# Helix swaps in a three-helix minibinder against a Brevibacillus NusG-family protein

## The chemical problem

The target is a transcription termination/antitermination NusG-family protein from Brevibacillus, and the sequence shown may be one domain of it. NusG proteins associate with RNA polymerase and influence transcription elongation and termination. The site addressed here mixes two kinds of surface. Its strands present aromatic and aliphatic side chains, which call for close, greasy packing. Around them lie several lysines and an arginine, and a nearby loop offers backbone groups that can take part in hydrogen bonds. A binder has to cover the greasy part without wasting polar partners or bringing positive charge against positive charge.

Every structure and every ranking described here is computed; none has been measured in a laboratory.

Target sequence: MYVKNFLKGIITLKWYALYVRSGGEEIVKDHLNYHFDKQTLYALIPKRKVPEKKNGVIFHNIKILSPGYVLIKTDMTSSIFYKIKEIPNLYKFVNIGPI

Starting minibinder, 82 residues: ELQALFDEVMEDYEEELAYQQENAPESYEEARQLKALYIILYALVAQEEFNEQNGEPPFSEETIQELRQRHEEVRRRRRERQ

A model of the two together, with the target as the first chain:
């Protein structure tokens, strides 16, 4: 199967959003990384820096931007799709199947 | 660029929600795709700002073009629906 194609065929890596249990984002990401190498599927939990003031000191915390979502970039196949569906704490694919 | 695409998708998604409410169409495919694009772009725009603050490069042109092509397909379907 194609992982990358430079000449005549294109493997189309697409972004998908997974709706997951809030607080379970790291668990879902860990399962994804266990089952797939990064060349097959890349997983991202979106983050942002949030300035916070504590005892008069300003520092920057890293926070999950979108609780309940994990993004993936992959060439979605039936095999990948069904393996992902088995992951605990995952509710659904946002852009695949029924809403 | 991702921010401009996100703004376009956000506006289209709001319009599609109003269309769904008013017309109750049988298909939700356009709304589903716009919702997905909205969620993805919201996250990627913010992550690109985070990456920039940490000296990381912006997302590739392939990512931008993939998402733009998906958005244009949704726009095409919405035009044909009329």
């Amino acid at each position: 199967m194609y992982v990358k194609n430079f000449l005549k065929g294109i493997i189309t890596l697409k972004w998908y959003a997974l709706y997951v249990r809030s607080g379970g984002e790291e668990i879902v990401k860990d399962h994804l990384n266990y089952h797939f190498d990064k060349q097959t599927l890349y997983a991202l939990i979106p983050k942002r820096k949030v300035p916070e003031k504590k005892n008069g000191v300003i520092f920057h915390n890293i926070k999950i931007l979108s609780p309940g979502y994990v993004l993936i970039k992959t060439d979605m196949t039936s095999s990948i799709f069904y393996k992902i569906k088995e992951i605990p704490n995952l509710y659904k694919f946002v852009n695949i199947g029924p809403i | 660029e991702l921010q401009a695409l996100f703004d376009e998708v956000m506006e289209d998604y709001e319009e599609e929600l109003a269309y769904q409410q008013e017309n109750a169409p049988e298909s939700y495919e356009e709304a589903r795709q716009l919702k997905a694009l909205y969620i993805i772009l919201y996250a990627l725009v913010a992550q690109e700002e985070f990456n920039e603050q940490n000296g990381e490069p912006p997302f590739s042109e392939e990512t931008i073009q993939e998402l733009r092509q998906r958005h244009e397909e949704v726009r095409r379907r919405r035009r044909e629906r009329q």

In the starting model, helix 2 of the binder supplies most of the interface. Its Ile39, Ile40, Ala43 and Leu44 cover the target's Trp15, Tyr16, Pro46, Tyr69, Leu71 and Val94. Toward one end of the helix, Arg32 reaches the loop at the target's Gly97 and Ile99. Toward the other, Phe50 and Asn54 meet Arg48, Lys49 and Ile62. Helix 3 adds Thr63, Glu66 and Arg70 around the target's Lys14 and Trp15. This design is the first running best.

## Ala36Ile with Phe50Tyr

This mutant carries two swaps in helix 2, Ala36Ile and Phe50Tyr. It ranks lower than the running best, which stays unchanged. Before the swaps, the binder's Ala36 rests against the target's Asn95, and Phe50 covers Arg48, Lys49 and Ile62. Afterwards the model gives no trustworthy placement for either new side chain, so there are no contacts to compare. Isoleucine is much bulkier than alanine, and crowding near Asn95 is one possible inference, but the pair does not show which swap is responsible.

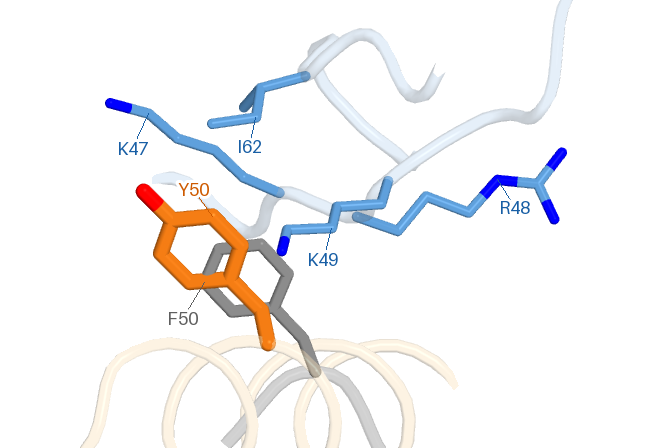
Close-up of Phe50Tyr, with the old side chain in gray, the new one in orange and the target's Lys47, Arg48, Lys49 and Ile62 in blue. Throughout, dashed lines are the polar contacts of just the one model drawn; the text goes by what most predictions agree on, which may be fewer bonds.

## Glu11Arg with Arg70Gln

Here Glu11Arg, in helix 1, is combined with Arg70Gln, in helix 3. The mutant ranks higher and becomes the running best. Residue 11 has no steady contact with the target before or after. At position 70, arginine's side chain hydrogen-bonds to the backbone of the target's Trp15; glutamine keeps that bond and also packs against Lys14 and Trp15. Removing a positive charge beside the target's Lys14 plausibly helps, though the gain belongs to the pair. Elsewhere, the binder's Gln33 gains a hydrogen bond to the backbone of Asn95, and Lys35 and Ala36 now pack against Val94. In exchange, Ala43 loses Leu71, Phe59 loses Trp15, and Thr63 gives up its hydrogen bond to Trp15.

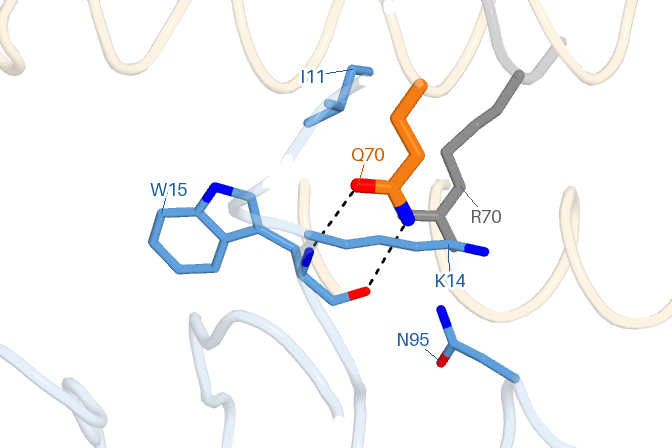
Close-up of Arg70Gln, with the target's Ile11, Lys14, Trp15 and Asn95.

## Leu44Trp with Phe50Asp

Both swaps, Leu44Trp and Phe50Asp, lie in helix 2. Measured against the running best, the mutant ranks lower and is set aside. The binder's Leu44 packs against the target's Trp15; tryptophan does the same and adds the target's Leu44. Phe50 covers Lys47, Arg48 and Lys49, whereas aspartate keeps only Arg48 and forms a hydrogen bond to the backbone of Lys49. Aspartate's negative charge looks suited to this basic patch, so the inference is that charge alone does not make up for the lost packing surface. The tryptophan may contribute to the drop as well.

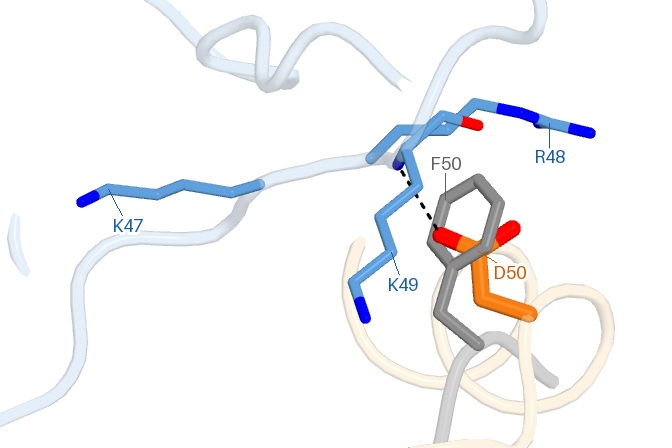
Close-up of Phe50Asp, with the target's Lys47, Arg48 and Lys49.

## Ala46Met

A single swap, Ala46Met, lengthens a small side chain in helix 2. The mutant ranks about level with the running best and is not carried forward. Alanine and methionine both pack against the target's Leu65, and the binder's Ile40 picks up a contact with Ala17. Methionine is greasy like alanine, which may be why the exchange is neutral; its extra length brings no predicted advantage.

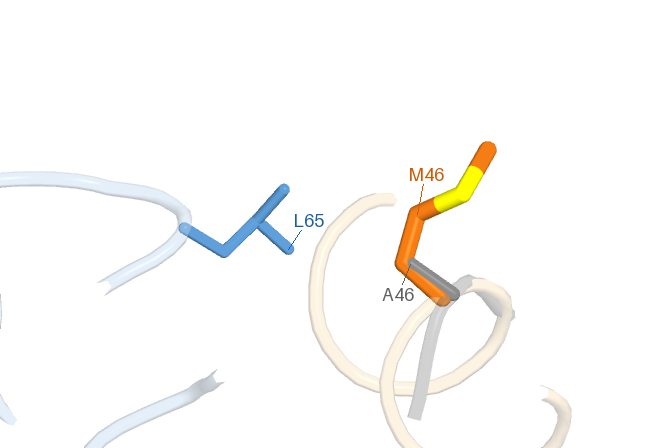
Close-up of Ala46Met, with the target's Leu65.

## Lys35Trp

Lys35Trp places a large aromatic ring in helix 2, near the target's loop. It ranks lower, and the running best stands. Lysine packs against the target's Val94, but tryptophan only grazes it. More greasy surface on the binder does not mean more coverage of the target here. The likely reading is that the bulky ring fits poorly beside Val94, and since the swap is alone, the drop can be assigned to it.

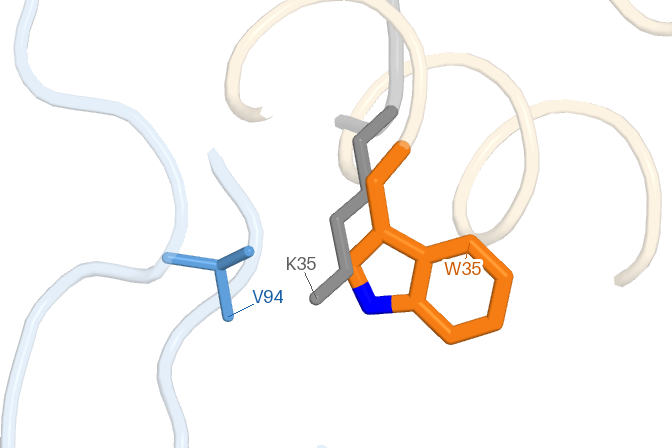
Close-up of Lys35Trp, with the target's Val94.

## Phe50Leu with Thr63Ser

This mutant joins Phe50Leu in helix 2 to Thr63Ser in helix 3. Its rank is about the same as that of the running best, which is kept. The binder's Phe50 spans Lys47, Arg48 and Lys49, while leucine holds on to Lys49 alone. Thr63 packs against the target's Trp15; serine instead hydrogen-bonds to Lys73. Ile40 also gains Ala17. One inference is that the new polar contact offsets the smaller greasy one, but opposing effects cannot be separated in a pair.

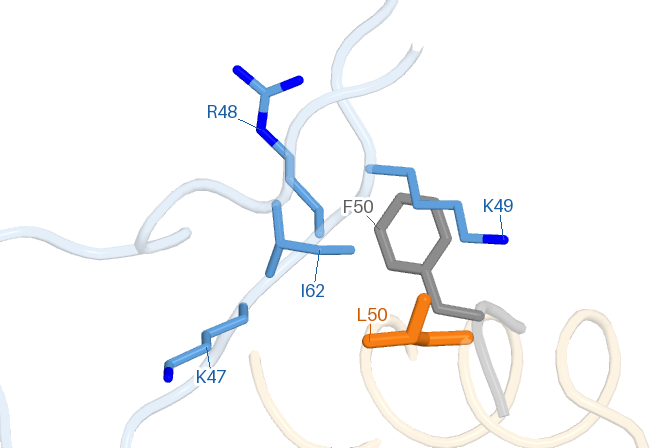
Close-up of Phe50Leu, with the target's Lys47, Arg48, Lys49 and Ile62.

## Ala43Gly

Ala43Gly removes a single methyl group from the middle of helix 2. The mutant ranks far higher and becomes the running best. The binder's Ala43 packs against the target's Pro46; glycine makes only light contact with Pro46, Leu65 and Leu71. Nearby, Ile39 gains Ala17 while Ile40 loses Leu71. Direct contact at position 43 therefore does not account for the rise. The inference is that the smaller residue relieves crowding where the helix meets the target. Glycine usually makes a helix less stable, a cost that the predictions appear to outweigh here.

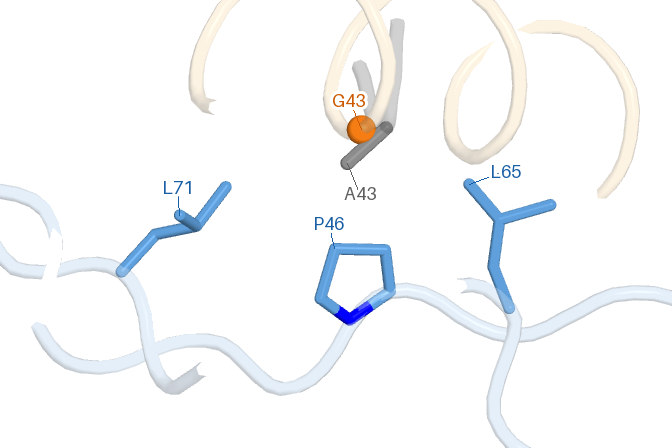
Close-up of Ala43Gly, with the target's Pro46, Leu65 and Leu71.

## Phe59Ile

Phe59Ile changes a residue in the loop just before helix 3. On its own it ranks lower, so phenylalanine is retained. Phe59 touches the target's Tyr42 and Leu44 only lightly, and isoleucine has no steady contact at all. The binder's Glu66 gains a hydrogen bond to Trp15, but Arg32 loses its packing against Val94, Asn95 and Ile96. Losing an aromatic ring probably matters at this position, even though its direct contact is slight.

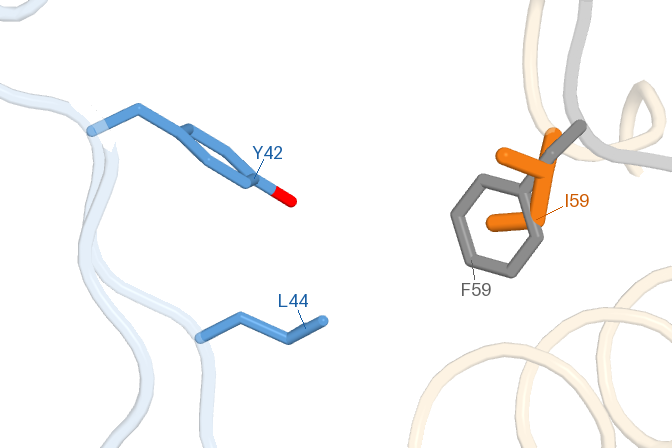
Close-up of Phe59Ile, with the target's Tyr42 and Leu44.

## Phe59Tyr with Thr63Pro

Phe59Tyr, in the loop, is paired with Thr63Pro, in helix 3. The mutant ranks far lower than the running best and is dropped. Tyrosine keeps only a light touch on the target's Leu44, without Tyr42. Threonine's packing against Trp15 shrinks to slight contact with Trp15 and Lys73 once proline takes its place. The binder's Arg32 also loses Ile96. The thinner contact with Trp15 fits the fall, but neither swap is isolated, and these changes look modest for so large a drop.

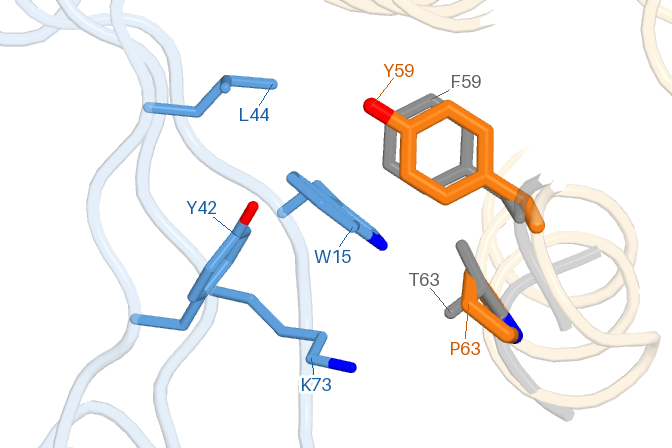
Close-up of Thr63Pro and Phe59Tyr, with the target's Trp15, Tyr42, Leu44 and Lys73.

## Ala36Val with Gln70Trp

Ala36Val in helix 2 comes together with Gln70Trp in helix 3. This mutant ranks far lower, leaving the running best in place. Valine still packs against the target's Val94 and Asn95, as alanine does. At position 70 the change is greater: glutamine packs against Lys14 and Trp15 and hydrogen-bonds to the backbone of Trp15, whereas tryptophan only brushes Trp15 and Asn95. The whole binder shifts on the target, and Arg32 loses Val94, Asn95 and Ile96. A plausible inference is that the large ring is a poor substitute for a compact polar side chain, although valine's share remains unknown.

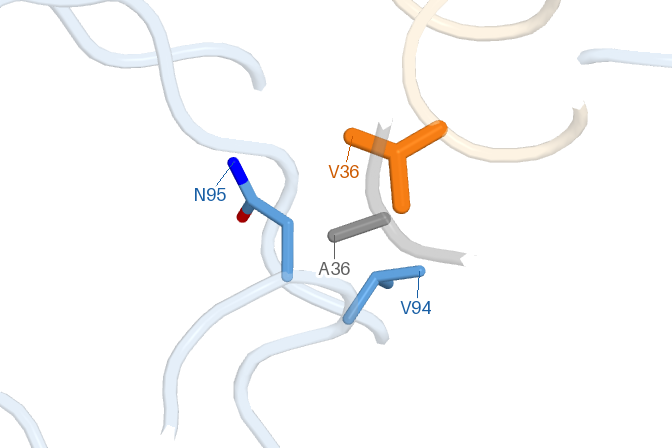
Close-up of Ala36Val, with the target's Val94 and Asn95.

## Ala36Lys

Ala36Lys puts a long, charged side chain on the face of helix 2 that meets the loop. It ranks far lower and is not kept. The binder's Ala36 packs against the target's Val94 and Asn95; for lysine, the model finds no placement reliable enough to interpret. With no other swap present, the loss can be assigned to this one. Lysine's length and charge probably suit the close contact poorly.

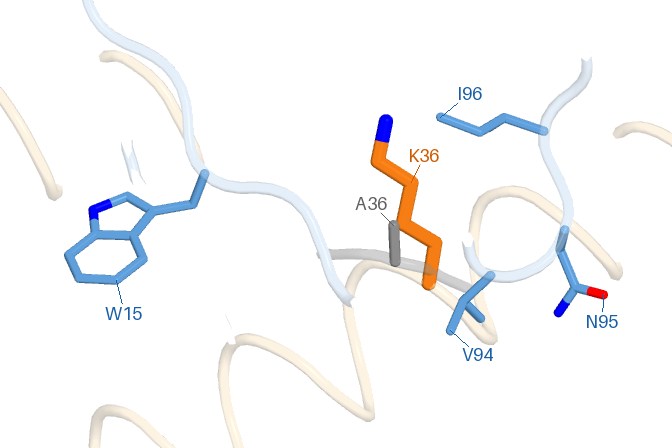
Close-up of Ala36Lys, with the target's Trp15, Val94, Asn95 and Ile96.

## Ala46Gly with Phe50Tyr

Two helix 2 swaps, Ala46Gly and Phe50Tyr, make up this mutant. It ranks higher and becomes the running best. Alanine's packing against the target's Leu65 gives way to light contact between glycine and both Lys47 and Leu65. Tyrosine covers the same four residues as phenylalanine: Lys47, Arg48, Lys49 and Ile62. Meanwhile the binder's Ile40 gains Ala17, and its Leu44 gains Leu71. Tyrosine keeps the aromatic ring and adds a polar hydroxyl, which plausibly suits a patch that is part greasy and part charged. The gain still belongs to both swaps together.

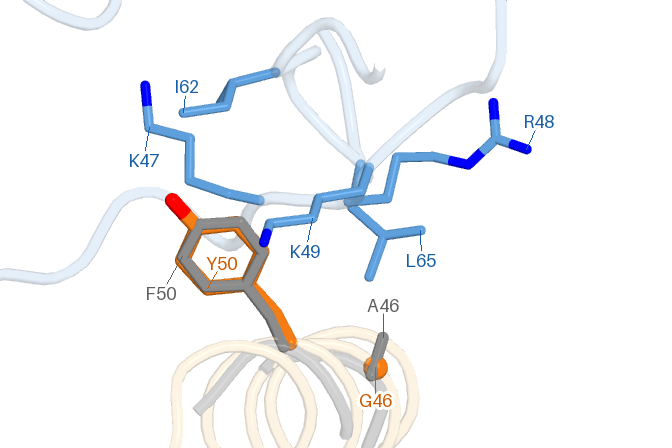
Close-up of Phe50Tyr and Ala46Gly, with the target's Lys47, Arg48, Lys49, Ile62 and Leu65.

## Glu29Lys with Ile39Leu

Glu29Lys and Ile39Leu both sit in helix 2. The mutant ranks about the same as the running best and is not adopted. Glu29 lightly touches the target's Asn95, and lysine lightly touches Ile99 instead. Isoleucine and leucine pack against the same three residues, Ala17, Tyr69 and Val94, as their similar size and greasiness would suggest. The binder's Arg32 loses Val94, Asn95 and Ile96, yet the rank barely moves; the contacts do not explain why.

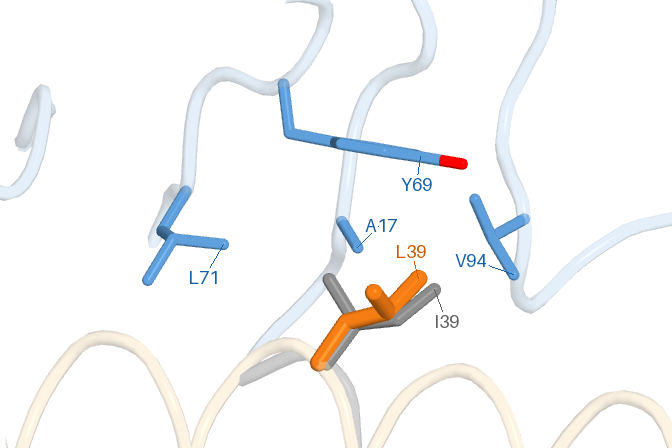
Close-up of Ile39Leu, with the target's Ala17, Tyr69, Leu71 and Val94.

## Leu44Tyr with Tyr50Leu

Leu44Tyr and Tyr50Leu change two contact positions of helix 2 at once. The mutant ranks far lower, and the running best is unchanged. At position 44, tyrosine keeps leucine's contacts with the target's Trp15 and Leu71 and adds Leu44. At position 50, leucine retains Arg48 and Lys49 but gives up Lys47 and Ile62. The binder's Ile40 also loses Ala17, and Gln47 loses Leu44. The smaller side chain at position 50 covers less of the target, which may be part of the cause, but the larger one at position 44 cannot be ruled out.

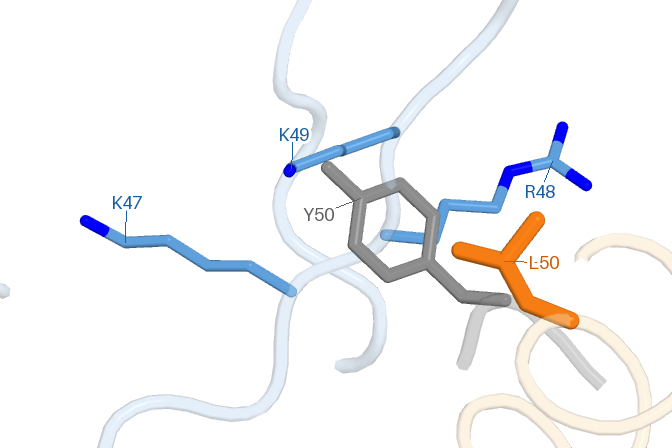
Close-up of Tyr50Leu, the old binder laid onto the new pose, with the target's Lys47, Arg48 and Lys49.

## Leu67Phe

Leu67Phe enlarges a greasy side chain in helix 3. The mutant ranks lower than the running best and goes no further. Both leucine and phenylalanine pack against the target's Trp15, so the local contact survives. What disappears is the contact between the binder's Leu44 and the target's Leu71. The inference is that the bigger ring disturbs neighboring packing, and that adding aromatic surface beside Trp15 is not enough by itself.

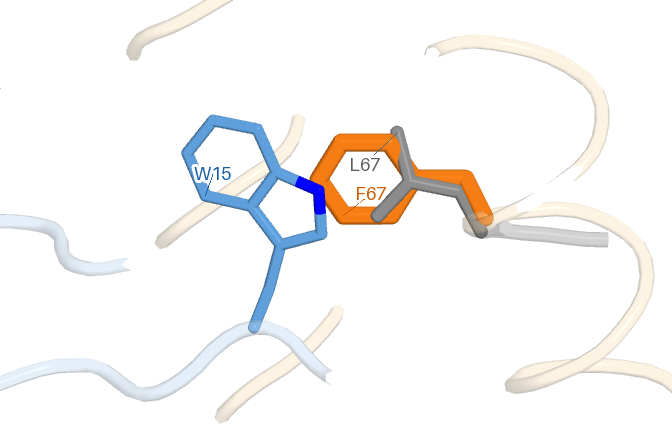
Close-up of Leu67Phe, with the target's Trp15.

## Lys35Val with Ile39Thr

Lys35Val and Ile39Thr shorten two side chains in helix 2. The mutant ranks about level with the running best, which remains in place. Lysine's packing against the target's Val94 becomes a light touch with valine. Threonine keeps isoleucine's contacts with Ala17 and Tyr69 but loses Val94, and the binder's Arg32 loses Val94 too. Less cover over Val94 would suggest a fall, yet none is predicted, and the contacts leave this unexplained.

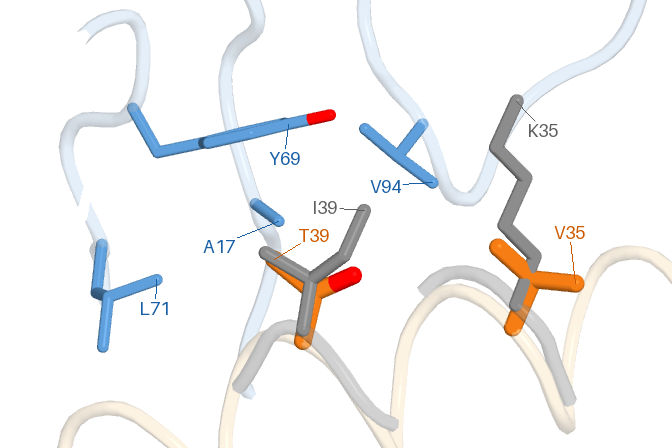
Close-up of Ile39Thr and Lys35Val, with the target's Ala17, Tyr69, Leu71 and Val94.

## Leu44Trp with Asn54Asp

Leu44Trp is combined with Asn54Asp near the end of helix 2. This mutant ranks far lower and is discarded. In the running best, Leu44 packs against the target's Trp15 and Leu71, and Asn54 hydrogen-bonds to Lys49. Neither replacement receives a dependable placement. Aspartate's negative charge should be compatible with a lysine, so charge offers no ready explanation; tryptophan's bulk is a possible cause, but the pairing leaves the matter open.

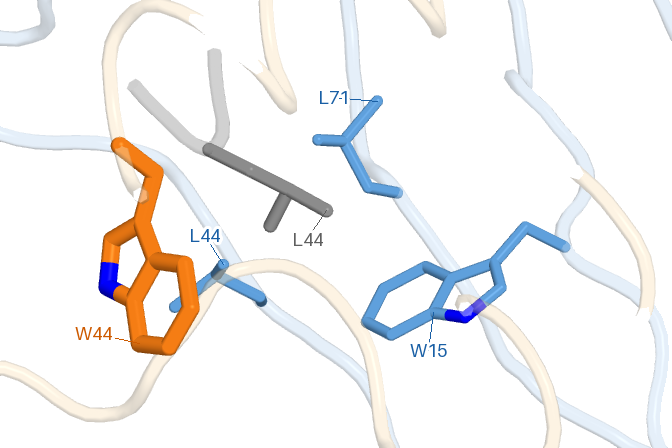
Close-up of Leu44Trp, the variant laid onto the earlier design's pose, with the target's Trp15, Leu44 and Leu71.

## Gly43Ala

Gly43Ala restores the methyl group at position 43 of helix 2. The mutant ranks far lower, and glycine stays. Alanine packs against the target's Pro46, where glycine only lightly touches Pro46, Leu65 and Leu71. At the same time the binder's Ile39 loses Ala17, and Tyr42 loses Leu65. More contact at position 43 thus accompanies less around it, which supports the inference that even one methyl group crowds this point. The swap is alone, and its effect mirrors that of the opposite change made earlier.

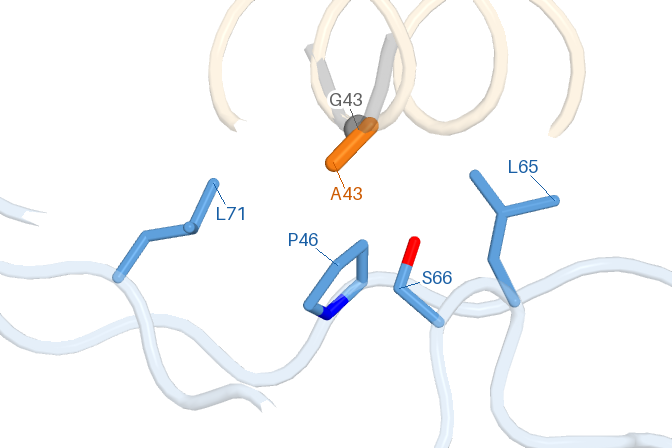
Close-up of Gly43Ala, with the target's Pro46, Leu65, Ser66 and Leu71.

## The final design

The overall best is the running best that carries Glu11Arg, Ala43Gly, Ala46Gly, Phe50Tyr and Arg70Gln. It ranks far higher than the starting design, and its interface is modelled with confidence. Whether it binds in reality is unknown.

Final sequence: ELQALFDEVMRDYEEELAYQQENAPESYEEARQLKALYIILYGLVGQEEYNEQNGEPPFSEETIQELRQQHEEVRRRRRERQ

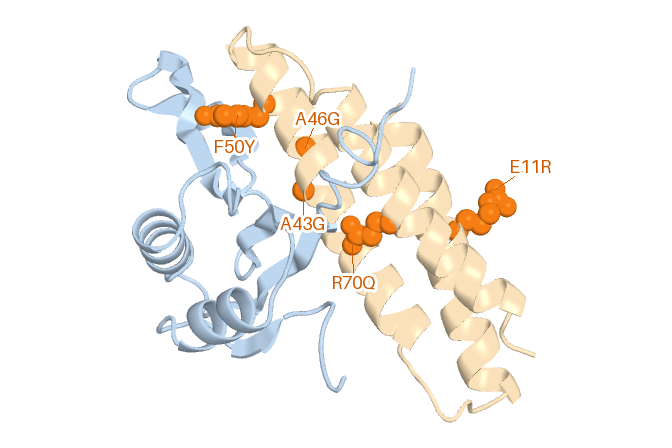
The whole final complex, with the target in pale blue, the binder in pale orange and the side chains that differ from the start as orange spheres.

## What this target wants from a binder

The predictions favor a helix that lies close to the target's greasy strands. The clearest lesson is at binder position 43: glycine is preferred, and the single methyl of alanine carries a large predicted penalty, seen in both directions of the swap. Position 36 favors alanine. Lysine alone ranks far lower there, and isoleucine and valine appear only in pairs that also fall.

Position 44 favors leucine against the target's Trp15 and Leu71. Tryptophan and tyrosine each keep or add contacts in some models, yet every pair containing them ranks lower. Leu67, also beside Trp15, is better left as leucine than enlarged to phenylalanine. Position 39 is more forgiving: leucine and threonine each appear in a pair that holds its rank.

At position 50, a broad side chain that can cover Lys47, Arg48, Lys49 and Ile62 is a reasonable choice. Tyrosine is present in the final design, but it also occurs in a pair that falls, and leucine occurs in one that holds level, so the preference is tentative. At position 46, glycine is part of a gain and methionine alone is neutral, so small size is not a strict need.

Around the edges, polar side chains have a place. Gln70 hydrogen-bonds to the backbone of Trp15 without setting a positive charge beside Lys14, though its benefit is not isolated. Asn54 bonds to Lys49, and Arg32 and Gln33 reach the loop's backbone at Gly97 and Asn95; Glu66 forms a salt bridge with Lys73. Of these four, only Asn54 is varied, and only in a pair. Position 35 disfavors tryptophan, while valine is tolerated in a pair. Phe59 is worth keeping, since isoleucine alone ranks lower. At position 63, serine is tolerated in a pair, while proline appears in one that falls far.

What to avoid, then, is bulk at positions 36 and 43, and large aromatic rings added merely to gain contact. On this surface, the predictions reward fit more than the number of neighbors a side chain touches.